# Reading the interface of a minibinder against Dyella HigA

The target, the HigA family addiction module antitoxin from Dyella: MCLTQLDPRLDVDPDTPLRRPGDVLLHDYMLPRDLSAAQLGRRTGVRASHLKGITLGTRRITPEIALRLACALEPTAFYWMALQWRFDLEKTQQQLTSRRASPKRASE

The starting design, an 85-residue minibinder: SPPPTEEEIEEAAFDMNVLVYKFVRGEISAEEAKRRLRESGLSPRAKREGLQLLLALFERFGDEDLSVEALNLSEEFREQIAAMQ

Here is the predicted structure of the unmutated complex.
Amino acid sequence: MCLTQLDPRLDVDPDTPLRRPGDVLLHDYMLPRDLSAAQLGRRTGVRASHLKGITLGTRRITPEIALRLACALEPTAFYWMALQWRFDLEKTQQQLTSRRASPKRASE
Amino acid sequence: SPPPTEEEIEEAAFDMNVLVYKFVRGEISAEEAKRRLRESGLSPRAKREGLQLLLALFERFGDEDLSVEALNLSEEFREQIAAMQ
């Protein structure tokens, strides 16, 4: 099955670099809406400091966080979890490929 | 003075990340970004450690979209923070 027949919400060209879930949250949802971490925190019930950590990548999007984000933003909890799962999966796949093949491109 | 908390360090890193993004998009000037950082209520140590965290995250996640302008502004932040101490 070719990649163009995957679920559109998960359709990712394997040659396109993955975006961190926190970058998507900050750059695609918070900043375009002029939505501060404090404002999103009030709408979601998540502490503003925790949201800031998520955007930096120091904290993961957990299922609870995904459900709370879905209460305030258009994407579903599934969308947020899929971003996190895809990022984790692709990074793990890169590590396994690097271990098996040992190519210099792993340092790109 | 007491060391900043992890929350204060992350807040500083978050603030600087937003400023860099707005600068790269042309929404604010470098001087405006530095002014907002200076006027932040966080301590100079929290800002210094927050910048170190932000730059480490940039390096670890290696985004080709991180422009020379973004790196130059980050260095200007470092110089400004050092002057506050």

The site combines nonpolar target residues on helices (L26, L31, L56 and F87) with polar and charged ones, including R20, H27, S49, K52, T55 and T58. The binder faces it with helices 1 and 3. All structures and binding effects here are predicted, and none of these binders has been made or tested.

Each design makes replacements in the binder and is compared with the baseline, the best design up to that point.

## Design 1

Is a binder with E to V at position 10 and F to L at position 14 expected to keep, gain or lose binding?

It is likely to lose a great deal. In the baseline, both positions face the target from helix 1: E10 hydrogen-bonds to target T58 and forms a salt bridge with target R59, while F14 rests against target L26, K52 and T55. The variant cannot be placed reliably on the target. Losing the charge, the ring or both may be responsible, and the starting design remains the baseline.

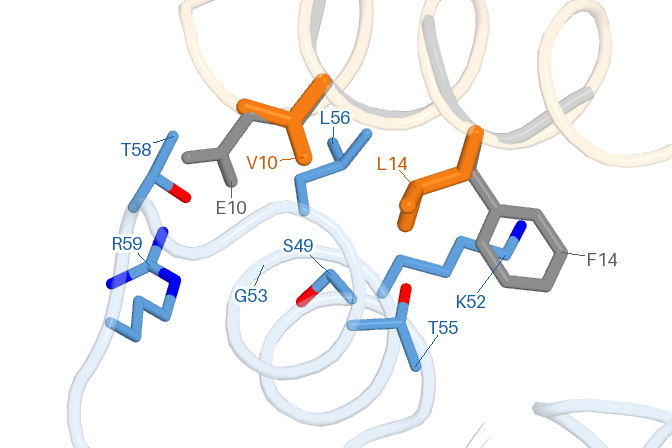
E to V at position 10 and F to L at position 14, laid onto the earlier pose, with old side chains gray, new ones orange and target residues, including K52, T55, T58 and R59, blue. Throughout, dashed lines are the polar contacts of just the one model drawn; the discussion ignores those that don't recur across predictions.

## Design 2

How would you categorise F to E at position 14 with L to W at position 57: affinity-enhancing, affinity-reducing or affinity-neutral?

Strongly affinity-reducing, by prediction, so neither is kept. Binder L57, on helix 3, lies against target L56 and T58 in the baseline, and the variant has no dependable pose. Tryptophan may crowd that spot, while glutamate at position 14 would put a charge beside nonpolar target L26.

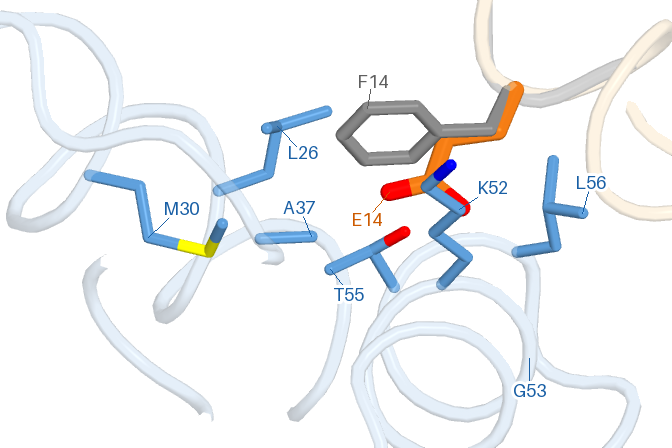
F to E at position 14, laid onto the earlier pose near target L26, K52 and T55.

## Design 3

Which word fits binding after F to M at position 14 alone: stronger or weaker?

Much weaker in the prediction, and the baseline stands. The ring's contacts with target L26, K52 and T55 give way to an uncertain placement. Methionine is nonpolar too, so this isolated replacement suggests that the patch needs phenylalanine's flat, rigid shape as well as its hydrophobicity.

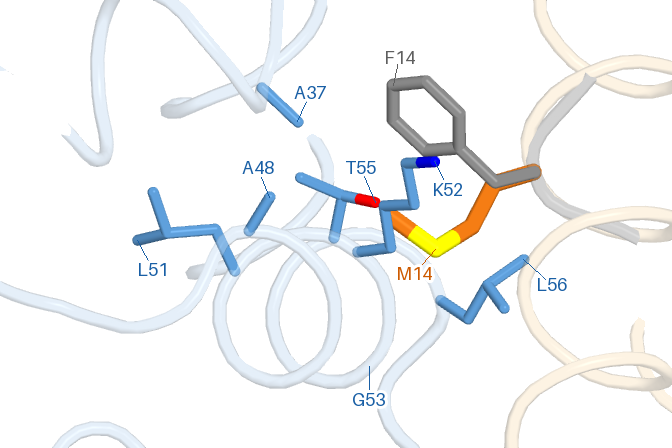
F to M at position 14, laid onto the earlier pose near target K52, T55 and L56.

## Design 4

With F to W at position 14 and L to N at position 53, should binding hold, rise or fall?

It is predicted to fall sharply, and both are dropped. No reliable pose emerges. Tryptophan is aromatic but may be too large for the space binder F14 occupies. Binder L53 has no steady target contact in this baseline, though asparagine, a poor helix former, could unsettle helix 3.

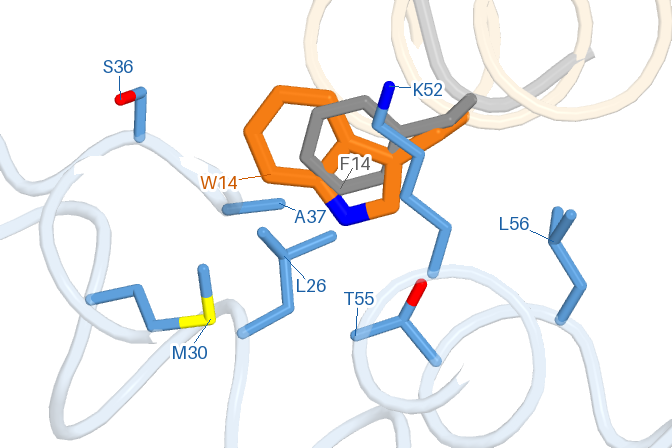
F to W at position 14, with target L26, M30, K52 and T55.

## Design 5

Does E to Q at position 7 enhance affinity, reduce it or leave it alone?

It reduces predicted affinity, so E7 stays. This helix 1 residue sits against target S49, and with glutamine the binder's placement becomes uncertain. The two side chains are similar in size, which suggests that the negative charge matters, perhaps through attraction to basic target residues nearby.

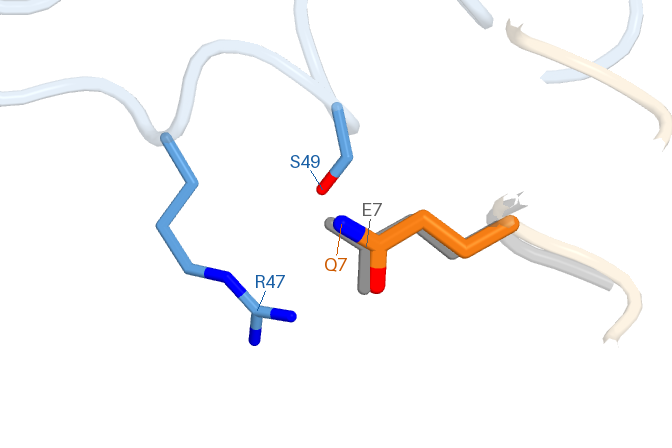
E to Q at position 7, with target R47 and S49.

## Design 6

Is binding stronger or weaker with K to R at position 22 and L to Q at position 57?

Stronger, as modelled, and this design becomes the baseline. On helix 1, binder K22 has no steady contact, whereas R22 grazes target L31. Binder Q57 still lies against target T58 but gives up leucine's packing with target L56. An amide may suit the polar loop around target T58, although the gain cannot be assigned to either replacement.

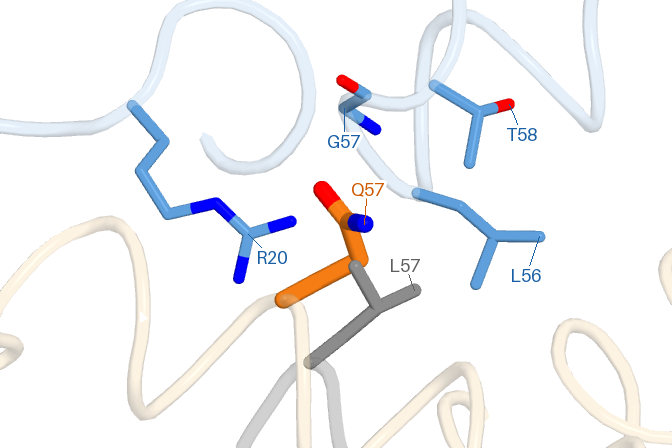
L to Q at position 57, with target R20, L56, G57 and T58.

## Design 7

Would you expect N to I at position 17 with Q to L at position 57 to preserve, add or cost binding?

A heavy cost is predicted, and neither is carried forward. Binder N17, on helix 1, lightly brushes target L26, T55 and L56, and binder Q57 meets target T58; the variant has no trustworthy pose. Since the starting design docks with leucine at position 57, suspicion falls on the branched isoleucine, though it is not tried alone.

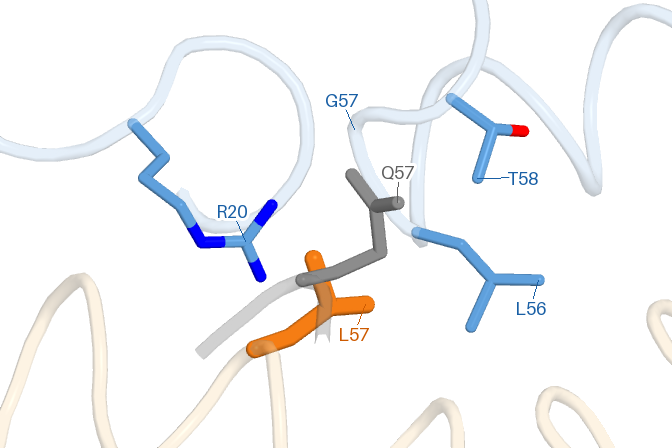
Q to L at position 57, with target R20, L56, G57 and T58.

## Design 8

Where does E to D at position 10 with F to M at position 61 belong: affinity-enhancing, reducing or neutral?

The computed effect is strongly reducing, so the baseline holds. Binder D10 keeps the hydrogen bond to target T58 and packs against target L56 and T58, but loses the salt bridge to target R59. Binder F61, on helix 3, contacts target R20, G57 and F87 and has a backbone hydrogen bond with target K91; M61 holds none of these.

The pose also shifts. New contacts, including a salt bridge from binder R22 to target D34, apparently fail to offset the losses, which extend to binder V18, Y21 and L53.

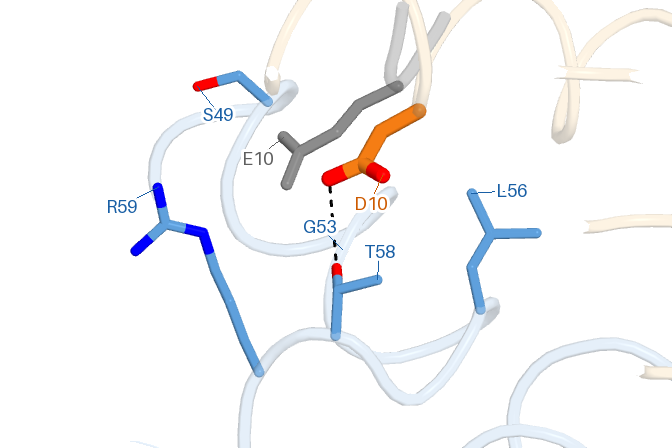
E to D at position 10, with target L56, T58 and R59.

## Design 9

Does the binder keep, gain or lose binding when E to D at position 10 comes with L to Q at position 53?

It is likely to lose a lot, and both are discarded. In this baseline, binder L53 leans on target T58, while the variant cannot be docked with confidence. A shorter acid at position 10 may fall short of target R59, and glutamine may weaken the packing at position 53.

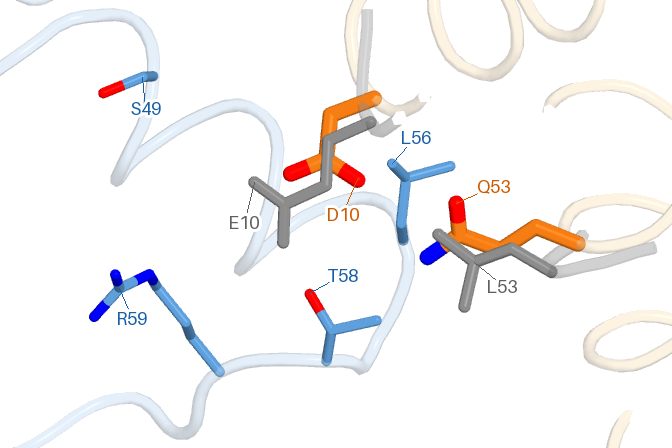
E to D at position 10 and L to Q at position 53, with target L56, T58 and R59.

## Design 10

Is E to T at position 7 with A to W at position 13 enhancing, reducing or neutral for affinity?

Greatly reducing, by prediction, leaving the baseline unchanged. Binder A13, on helix 1, sets its methyl group against target L56, where tryptophan plausibly has no room. Threonine also removes the binder's charge beside target S49. With no reliable pose, either explanation remains open.

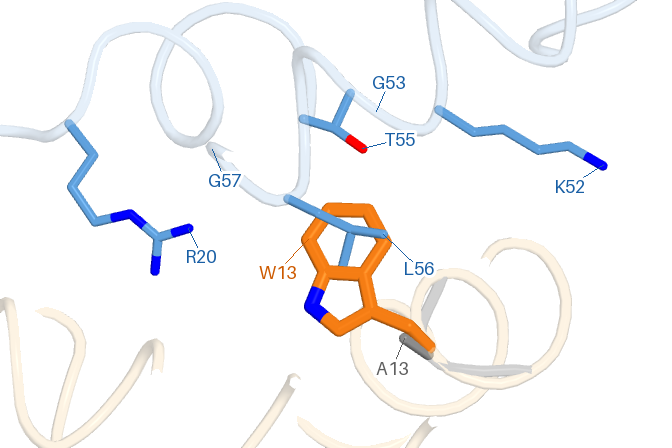
A to W at position 13, laid onto the earlier pose near target K52, T55 and L56.

## Design 11

Stronger or weaker: which describes binding after R to Q at position 22?

Weaker in the model, so R22 stays. Its light touch on target L31 disappears, as do binder Q57's packing with target T58 and binder F61's backbone hydrogen bond with target K91. Arginine may help seat the whole binder, since its own slight contact hardly explains the result.

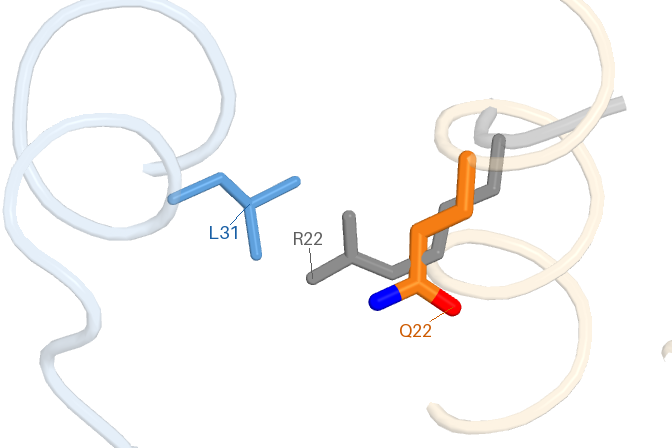
R to Q at position 22, with target L31.

## Design 12

Is binding expected to hold, grow or shrink with Q to E at position 57 and F to Q at position 61?

It is expected to shrink greatly, and neither is kept. The pose shifts, and binder E57 sits near the like charge of target D23 instead of against target T58. Binder Q61 only skims target D23, losing the ring's contacts with target R20, G57 and F87. Repulsion and lost packing may both contribute.

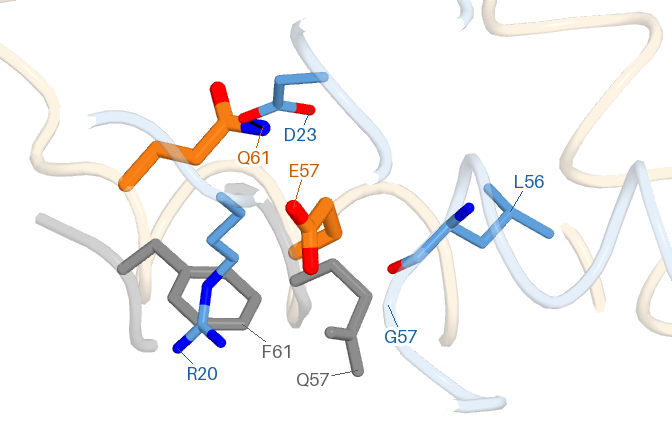
Q to E at position 57 and F to Q at position 61, with the old binder laid onto the new pose near target R20, D23 and G57.

## Design 13

How would you class A to S at position 13 with Q to E at position 57: raising, lowering or preserving affinity?

Lowering it steeply, as computed, so the baseline remains. Its contacts from binder A13 to target L56 and binder Q57 to target T58 give way to an uncertain pose. Serine would bring a hydroxyl to a nonpolar contact, and glutamate may again be repelled by target D23.

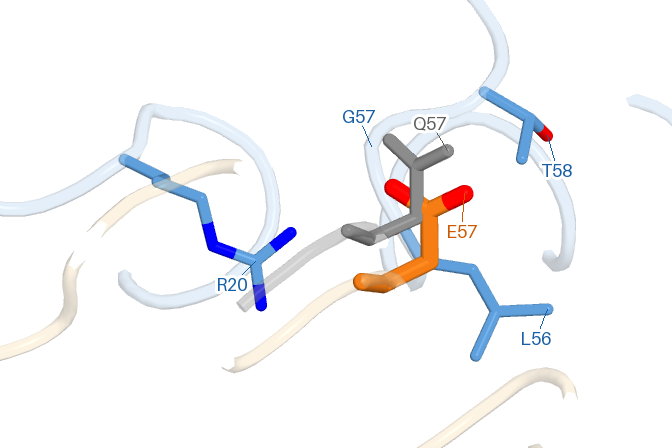
Q to E at position 57, with target R20, L56, G57 and T58.

## Design 14

Does E to D at position 11 make binding stronger or weaker?

Stronger, by prediction, and this becomes the baseline. Binder E11, on helix 1, forms a salt bridge with target K52 in the starting design but scarcely reaches it in the design 6 baseline. D11 restores that bridge. The charge is unchanged, so the shorter side chain probably positions it better.

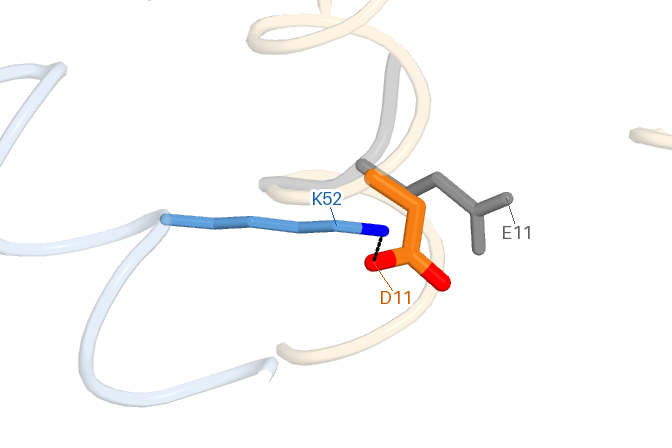
E to D at position 11, with target K52.

## Design 15

Is Q to S at position 57 with F to N at position 61 likely to keep, gain or lose binding?

A loss is predicted, and both are set aside. Binder S57 trades glutamine's light contacts around target T58 for a hydrogen bond to the backbone of target L56. Binder N61 still meets target R20 but no longer target F87. The new bond may be too little to repay the lost aromatic contact.

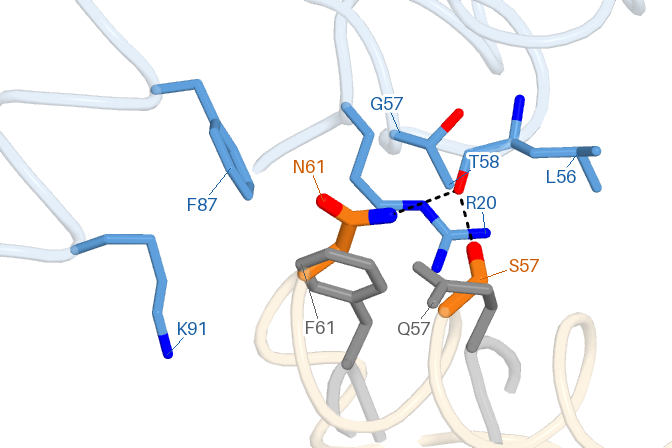
Q to S at position 57 and F to N at position 61, with target R20, L56, T58 and F87.

## Design 16

Which category fits D to S at position 63 with N to Q at position 72: affinity-enhancing, affinity-reducing or affinity-neutral?

Affinity-enhancing in the prediction, so both enter the baseline. Binder D63, in a loop, lies close to the like charge of target D23, whereas S63 is neutral and makes no steady contact. Position 72, on helix 4, has no steady target contact before or after. Relief of repulsion is a plausible cause, but glutamine may also help by favoring the helix.

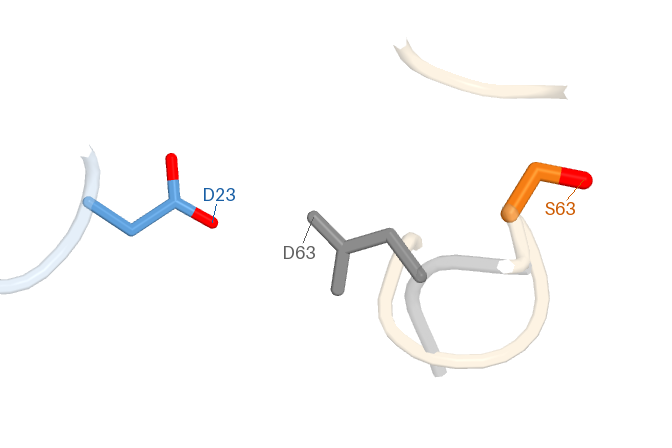
D to S at position 63, with target D23.

## Design 17

After Y to Q at position 21 and R to E at position 22, is binding stronger or weaker?

Far weaker, as modelled, and neither is kept. Binder Y21, on helix 1, lies against target H27 and L31, while Q21 only brushes them and target L26. Binder E22 now packs against target L31, and binder R25 gains contacts with target H27 and L31. However, binder F14 loses target L26 and binder V18 loses target L31, suggesting that the new contacts substitute poorly for nonpolar packing.

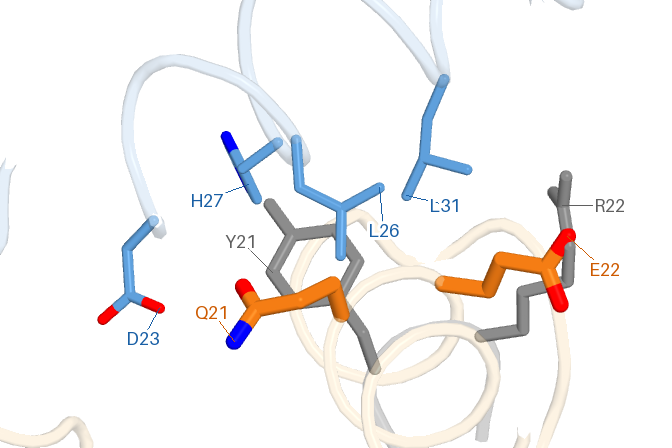
Y to Q at position 21 and R to E at position 22, with target L26, H27 and L31.

## What this target wants from a binder

The best design overall is design 16: SPPPTEEEIEDAAFDMNVLVYRFVRGEISAEEAKRRLRESGLSPRAKREGLQLLLAQFERFGSEDLSVEALQLSEEFREQIAAMQ

It carries E to D at position 11, K to R at position 22, L to Q at position 57, D to S at position 63 and N to Q at position 72. Its interface is confidently modelled, and it is predicted to bind far better than the start.

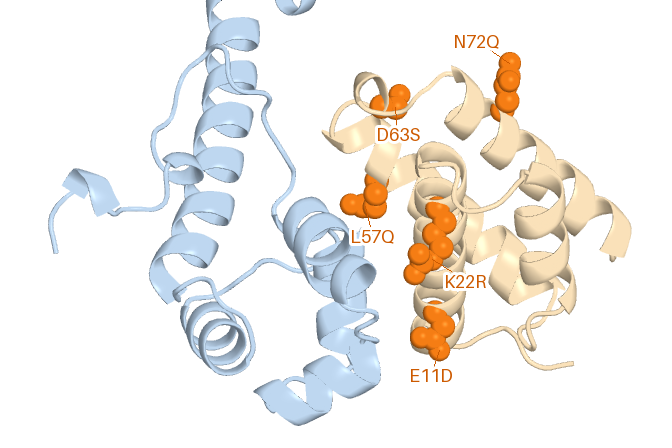
The final complex, with the target pale blue, the binder pale orange and side chains that differ from the start as orange spheres.

On binder helix 1, the predictions favor phenylalanine at position 14 against target L26, K52 and T55, and a small alanine at position 13 against target L56. Nonpolar V18 and aromatic Y21 cover the target's L26, H27 and L31 patch. Single replacements support glutamate at binder position 7, aspartate at 11 to pair with target K52, and arginine over glutamine at 22. Binder E10 seems worth keeping, although it is never changed alone and is not among the final design's main contacts.

On binder helix 3, they favor L53 and neutral Q57 beside target T58, and aromatic F61 against target R20, F87 and K91, with the caution that this evidence comes from paired replacements. They disfavor replacing the interface's aromatic rings, adding bulk or polarity at binder position 13, and placing acids at binder positions 57 or 63, near target D23.